# Antibody Fv variants against an Alphaproteobacteria toxin

The target is a toxin from Alphaproteobacteria: MTRKIFLRPEAEVDLASVWEYTVETWSRAQAERYLHDIGEVFLTLANFPELARLRPEFDPPVRIHTFRKHVIIYVFDDTTIEVIRVVHGRTNWAVYLATE

The starting Fv, with heavy (HC) and light (LC) chains each numbered sequentially: VH: QVQLVQSGAEVKKPGASVKVSCKASGYYFTVFAMHWVRQAPGQGLEWMGYIYPLLGVAKYAQNFQDRVTMTRDTSISTAYMELSRLRSDDTAVYYCARMAIEKGKPVGFAYWGQGTTVTVSS VL: DIVMSQSPSSLSASVGDRVTITCKSSQSIYSRFFGKNWLAWYQQKPGKSPKLLIYWASSLQSGVPDRFSGSGSGTDFTLTISSLQPEDFATYYCQQLRYPVTFGQGTKLEIK

The predicted pose of the binder on its target:
Amino acid sequence: MTRKIFLRPEAEVDLASVWEYTVETWSRAQAERYLHDIGEVFLTLANFPELARLRPEFDPPVRIHTFRKHVIIYVFDDTTIEVIRVVHGRTNWAVYLATE
Amino acid sequence: QVQLVQSGAEVKKPGASVKVSCKASGYYFTVFAMHWVRQAPGQGLEWMGYIYPLLGVAKYAQNFQDRVTMTRDTSISTAYMELSRLRSDDTAVYYCARMAIEKGKPVGFAYWGQGTTVTVSS
Amino acid sequence: DIVMSQSPSSLSASVGDRVTITCKSSQSIYSRFFGKNWLAWYQQKPGKSPKLLIYWASSLQSGVPDRFSGSGSGTDFTLTISSLQPEDFATYYCQQLRYPVTFGQGTKLEIK
Repeated sequence: MTRKIFLRPEAEVDLASVWEYTVETWSRAQAERYLHDIGEVFLTLANFPELARLRPEFDPPVRIHTFRKHVIIYVFDDTTIEVIRVVHGRTNWAVYLATE
Repeated sequence: QVQLVQSGAEVKKPGASVKVSCKASGYYFTVFAMHWVRQAPGQGLEWMGYIYPLLGVAKYAQNFQDRVTMTRDTSISTAYMELSRLRSDDTAVYYCARMAIEKGKPVGFAYWGQGTTVTVSS
Repeated sequence: DIVMSQSPSSLSASVGDRVTITCKSSQSIYSRFFGKNWLAWYQQKPGKSPKLLIYWASSLQSGVPDRFSGSGSGTDFTLTISSLQPEDFATYYCQQLRYPVTFGQGTKLEIK
């Protein structure tokens, strides 16, 4: 039923950075809740991967979903969803797409 | 300090399964992939796969795909690797390992468990 | 999968020698995002877990002596030990970090 979720190493590093920033800025409890919520968003995208439109202006084309202060960049096929990046919405995240 | 402590040595017969645990401490277990690497006697390092604890999602090396299961329990910061339908050539030391990050960039497996020897003999 | 080919498979050397080990990847392991080749080198002694020496092809891990160095780009990489010490007799592995992760076959460095 649900596609398998894979994280690129870049996305794993991004999530570690989200944790560190949120702990420093807010609290451990708030960071745990926020990371849990991001995890639930990944599950939602695995079930409904076309929630975000395909962005053909990037090479390769990707899908981009905004959740609170972060942008989740991903692709999918019949069996998998691959999370490419999880970056803060205030960054110039389009630059990151040019590198892979 | 980051520490990875693995379960003790196992002796198994062909056809059985083995489940190795890796208890993590000194970091937020949930957002770092736990990798599993094995090494047969006198042989090189062989990557088996990883589990990402946040979602319990795993990716396996192709030659283990049909026999390996990686799980975790975030409440006790522990990852597990289970290998089924054991053969004598599965005799190896099994390691858990974690990626280090420096200045927001991945560097490599800086943190290793002590290894768990699994012996499969008839 | 990206194949990592190490050479030589074994090497005999004396204390004080300069030693070079090579590693070749079957395709590029360069990350444009990080601006680095995703290549690591490990040292492993019998009965011990591997120890990270070099990351991003040329960056020295903390606590590793500066007689160890790494170089290379594209698909060709080297680990150099400038003056071999008794504690350097071990097996050395290169590793690429894209998924699926792969290691070289290893190079066993022995006392001559």

Every structure and every effect on binding described here comes from computation, not from experiment.

## Step 1: HC position 58

If A is changed to Y at HC position 58, binding to the target is likely to be comparable. The alanine only grazes target F6, while the tyrosine rests against target K4. The new contact appears to add little, and the starting design remains the parent, the best design so far, on which the next step builds.

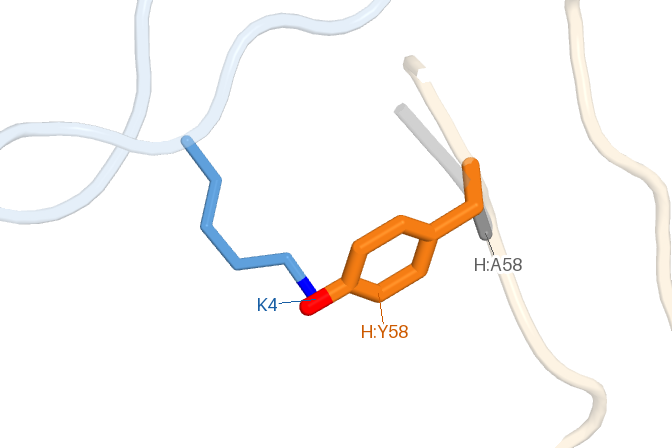
A to Y at HC position 58 beside target K4, with the old side chain in gray, the new one in orange and the target in blue. In every panel, a dashed line is a polar contact in that particular model; some don't hold up in repeat predictions, and the text doesn't count them.

## Step 2: HC positions 28 and 54

The variant with Y to I at HC position 28 and L to F at HC position 54 shows a large loss in predicted affinity. In the parent, HC Y28 lies against target W19 and E32, and HC L54 against target L35, all on helices. The variant cannot be placed on the target with confidence, so its contacts are unknown. Either replacement could be responsible, and neither is kept.

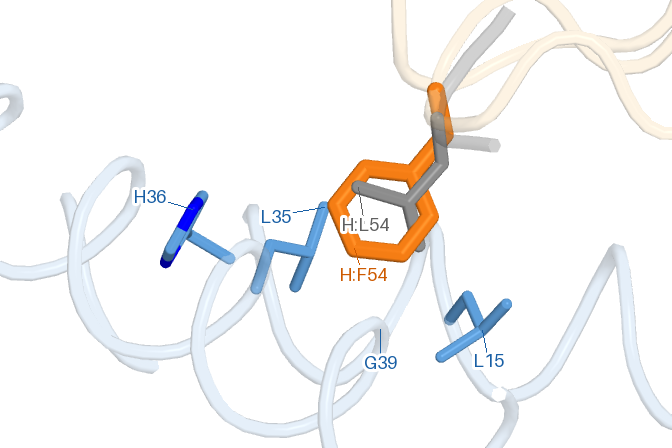
L to F at HC position 54, with target L15, L35, H36 and G39.

## Step 3: LC position 32

Swap R to K at LC position 32 and the Fv is expected to bind much like the parent. The arginine touches target T99, whereas the lysine touches the next residue, target E100, and LC F33 loses contact with target R85. Both side chains are long and positive, which may make them interchangeable beside the target's C-terminus. The parent is unchanged.

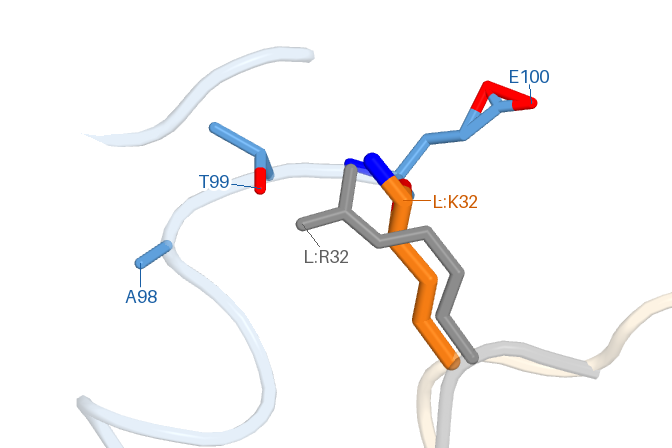
R to K at LC position 32, with target A98, T99 and E100.

## Step 4: HC position 50 and LC position 99

If Y to I is made at both HC position 50 and LC position 99, binding is likely to be poorer. HC Y50 hydrogen bonds to the backbone of target L7, while the isoleucine makes no lasting contact. LC Y99 sits against target P9 and E12 and hydrogen bonds to the latter; its replacement keeps only P9.

HC Y52 takes over the bond to target L7 but leaves target L15, and the HC A33 backbone bonds to target E12. These adjustments apparently fall short, though the cost cannot be assigned to either replacement alone. Both are dropped.

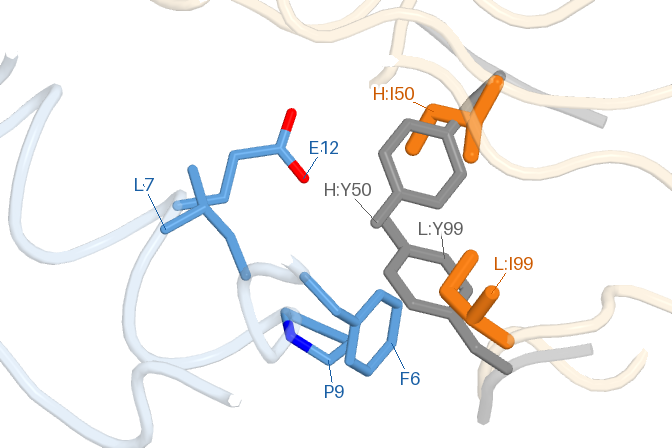
Y to I at LC position 99 and at HC position 50, with target F6, L7, P9 and E12.

## Step 5: LC position 33

The variant with F to R at LC position 33 shows essentially no change in computed affinity. The phenylalanine contacts target E10, R85 and Y96, with a backbone hydrogen bond to target T99. Arginine keeps only E10 and R85 of these and adds a salt bridge to target D14. That attraction may be offset by the lost contacts and by the nearby positive charge of target R85. The parent keeps phenylalanine.

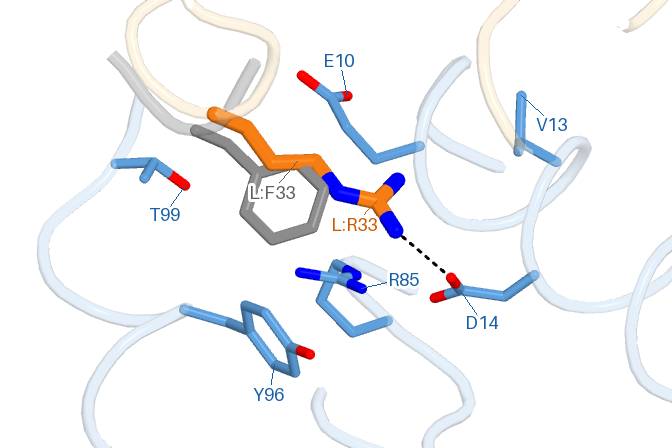
F to R at LC position 33, with target E10, V13, D14, R85, Y96 and T99.

## Step 6: HC position 50

Swap Y to W at HC position 50 and the Fv ends up a weaker binder in the prediction. Tryptophan leans on target L7 but lacks the tyrosine's hydrogen bond to that residue's backbone. LC Y99 stops packing against target E12, although the HC A33 backbone gains a bond to it. The larger ring may crowd this polar spot while leaving the lost bond to target L7 unreplaced. It is not kept.

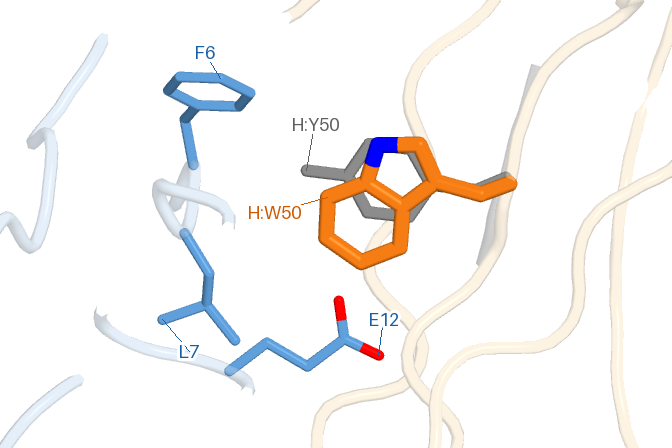
Y to W at HC position 50, with target F6, L7 and E12.

## Step 7: HC position 55 and LC position 31

With L to I at HC position 55 and S to G at LC position 31, binding is likely to be better. HC I55 meets the same nonpolar patch as the leucine: target I5, G39 and F42. LC S31 only brushes target E10, and the glycine has no consistent contact. Isoleucine's branching might fit the patch more closely, or glycine might relax CDR-L1, but this step cannot separate the two. The double variant becomes the parent.

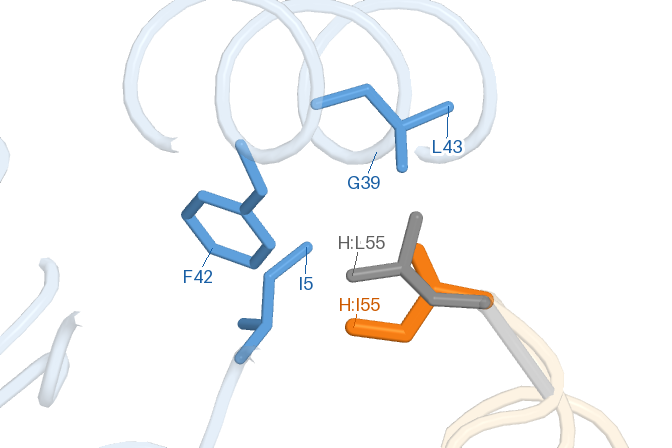
L to I at HC position 55, with target I5, G39, F42 and L43.

## Step 8: LC position 98

Modelled against the target, R to Y at LC position 98 gives a loss in affinity. Neither side chain holds a stable contact from this CDR-L3 position, so direct contacts do not explain the result. The arginine does pair with target E100 in the starting design, which hints that its charge is useful near acidic target residues. The parent retains it.

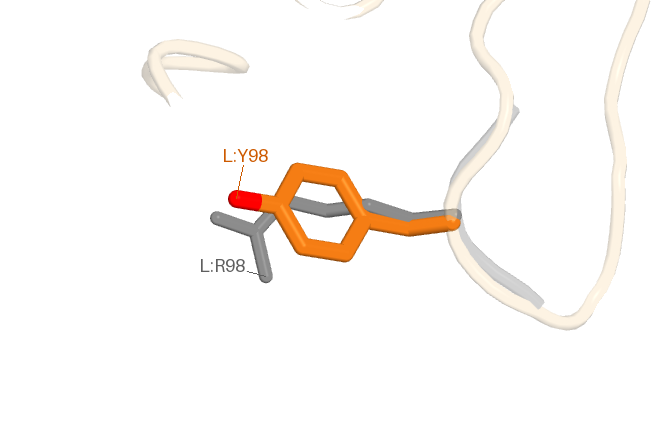
R to Y at LC position 98, with no target residue near enough to draw.

## Step 9: LC position 97

Swap L to Y at LC position 97 and the Fv is predicted to be a stronger binder. Both residues only skim target P9, and the differences appear elsewhere. HC I101 gains contact with target E12 and A16, and the HC A33 backbone hydrogen bonds to target E12, while LC Y99 no longer packs against it. The tyrosine probably acts indirectly, perhaps by adjusting how CDR-H3 meets the target helix. This variant is the new parent.

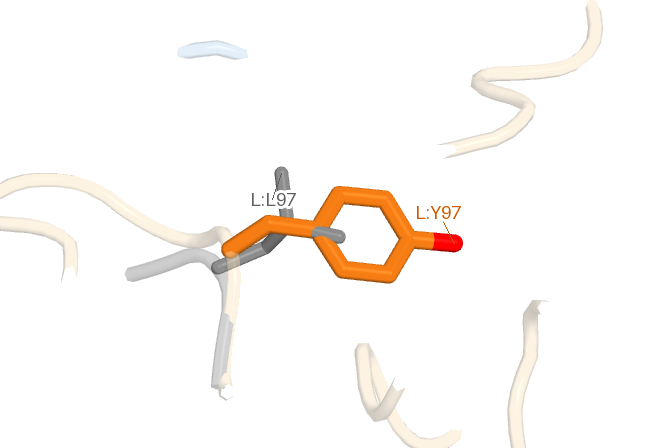
L to Y at LC position 97, with no target residue close enough to show.

## Step 10: HC position 57 and LC position 38

If V to L at HC position 57 is combined with W to I at LC position 38, binding is likely to be much poorer. HC L57 keeps the valine's contact with target I5 and also reaches target F6. LC W38 covers target P9 and E10, whereas the smaller isoleucine holds neither. The HC A33 and I101 contacts gained in step 9 also disappear. Losing the broad tryptophan ring is a plausible cause, but neither replacement is tested alone. The parent stays as it is.

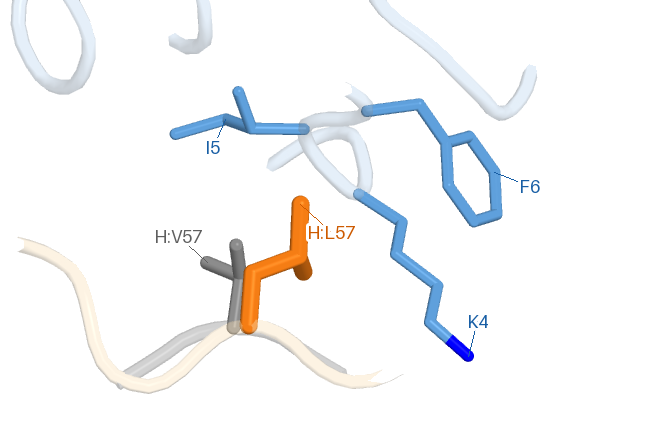
V to L at HC position 57, with target K4, I5 and F6.

## Step 11: HC position 106

The variant with P to N at HC position 106 shows a loss in predicted affinity. The proline, in CDR-H3, sits against target V13, while asparagine makes only glancing contact with target P9 and V13. HC A33 and I101 let go of target E12, and HC Y50 loses its bond to target L7.

New contacts form (HC V31 with target A16, the HC A58 backbone with target K4, LC R98 with target E100) but do not appear to compensate. A rigid, nonpolar ring probably suits the valine better than a polar amide does. Proline stays.

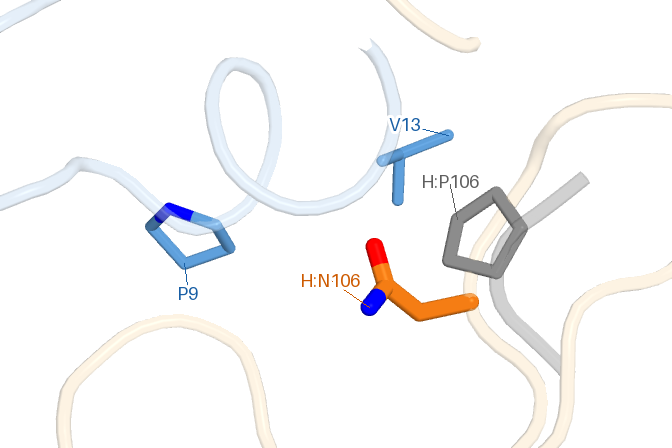
P to N at HC position 106, with target P9 and V13.

## Step 12: LC position 31

Swap G to S at LC position 31, restoring the starting residue, and the Fv is expected to bind about as well as the parent. Glycine is at the edge of contact with target E10 in this parent. Serine hydrogen bonds to it, and LC R32 gains contact with target E100, without evident benefit. This suggests that HC I55 supplies the gain in step 7, although the background now differs. Glycine is carried forward.

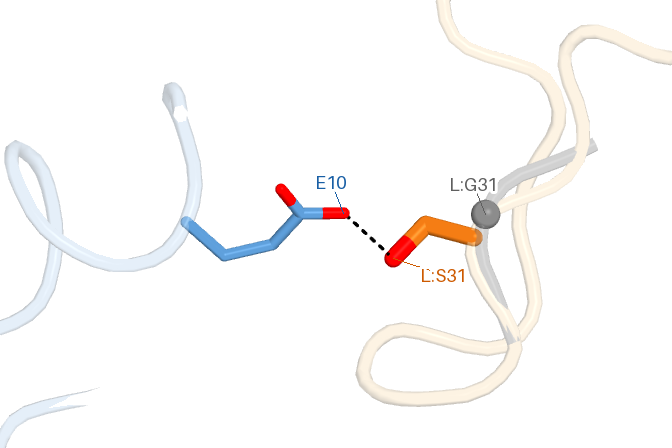
G to S at LC position 31, with target E10.

## Step 13: HC position 50

If Y is changed to D at HC position 50, binding is likely to be better. Taken alone, the aspartate looks unfavorable: it gives up the hydrogen bond to the target L7 backbone and puts a negative charge near target E12. However, HC K59 now supplies that backbone bond and forms a salt bridge with target E12. The small acidic residue may make room for the lysine and help orient it, as isoleucine and tryptophan apparently do not.

HC I55 also reaches target L7, while HC V57 leaves target I5 and HC A33 and I101 release target E12. This variant becomes the parent.

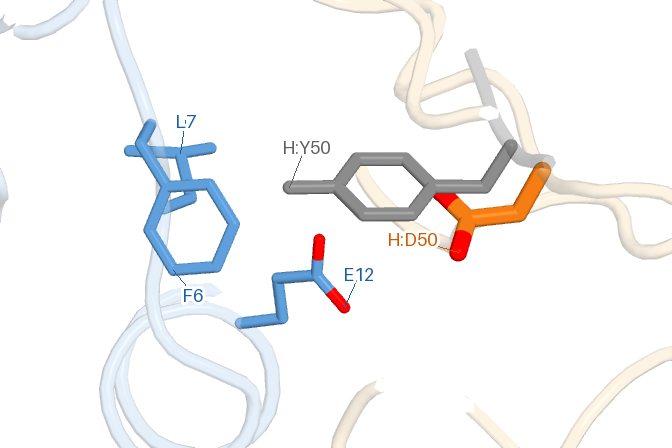
Y to D at HC position 50, with target F6, L7 and E12.

## Step 14: HC position 106

Modelled on the new parent, P to N at HC position 106 gives a large loss in affinity. Asparagine settles against target P9 and gives up the proline's contact with target V13. HC L54 loses target G39, and LC R98 loses a salt bridge to target E10, although HC V31 gains target A16. As in step 11, the effects spread to other loops, suggesting that proline helps set the fit of the whole Fv. The replacement is dropped.

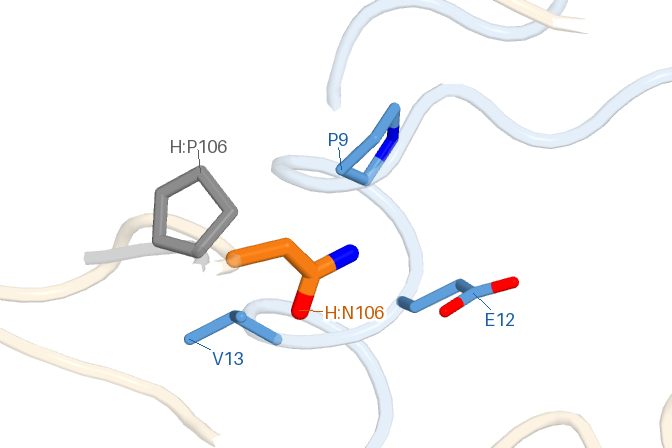
P to N at HC position 106, with the parent laid onto the variant's pose beside target P9, E12 and V13.

## Step 15: LC position 30

Swap Y to L at LC position 30 and the prediction is a much weaker binder. Neither residue has a persistent contact with the target, so local contacts offer no explanation. On the other chain, HC L54 loses target G39 and HC I55 loses target F42. The tyrosine may support the shape of CDR-L1 and, through it, the angle at which the Fv sits. The parent keeps tyrosine.

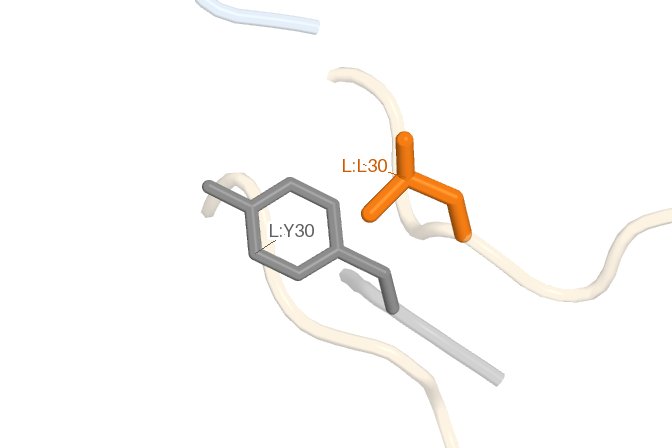
Y to L at LC position 30, with no target residue within drawing range.

## Step 16: LC position 33

If F is changed to Y at LC position 33, binding is likely to be comparable. In this parent, phenylalanine nestles among target E10, I84, R85, Y96 and L97; tyrosine keeps all but I84 and L97. LC R32 trades a hydrogen bond to the target Y96 backbone for a salt bridge with target E100. The changes seem to balance, and the parent is retained.

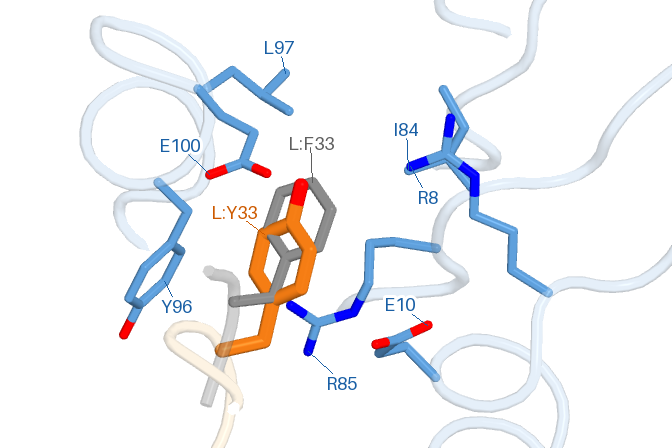
F to Y at LC position 33, with target R8, E10, I84, R85, Y96, L97 and E100.

## The resulting design

The best design overall is the one from step 13: VH: QVQLVQSGAEVKKPGASVKVSCKASGYYFTVFAMHWVRQAPGQGLEWMGDIYPLIGVAKYAQNFQDRVTMTRDTSISTAYMELSRLRSDDTAVYYCARMAIEKGKPVGFAYWGQGTTVTVSS VL: DIVMSQSPSSLSASVGDRVTITCKSSQSIYGRFFGKNWLAWYQQKPGKSPKLLIYWASSLQSGVPDRFSGSGSGTDFTLTISSLQPEDFATYYCQQYRYPVTFGQGTKLEIK

It carries Y to D at HC position 50, L to I at HC position 55, S to G at LC position 31 and L to Y at LC position 97. Its predicted binding is far better than that of the start, and its interface is modelled with confidence.

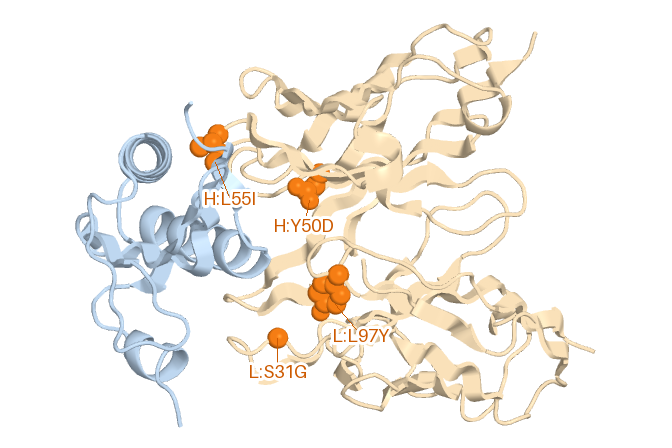
The whole final complex, with the target in pale blue, the Fv in pale orange and side chains that differ from the start as orange spheres.

## What this target wants from a binder

The predictions favor nonpolar and aromatic cover over the target's helices and N-terminal strand. HC I55 sits on target I5, L7, G39 and F42, HC Y52 on target L7, E12 and L15, and HC I101 and P106 on target V13. HC Y28 and V31 meet target W19, HC L54 meets target G39, and LC W38 and Y99 meet target P9.

They also favor positive partners for the target's glutamates: HC K59 for target E12, apparently helped by a small acidic residue at HC position 50, and LC R98 for target E10. Tyrosine is preferred to leucine at LC positions 30 and 97 despite little direct contact. LC positions 31 to 33 tolerate the alternatives tried.

The replacements to avoid, on these predictions, are asparagine at HC position 106, tryptophan at HC position 50, leucine at LC position 30 and tyrosine at LC position 98. Exchanging the rings of HC Y28, LC W38 or LC Y99 for isoleucine also looks risky, though each is tested only alongside a second replacement.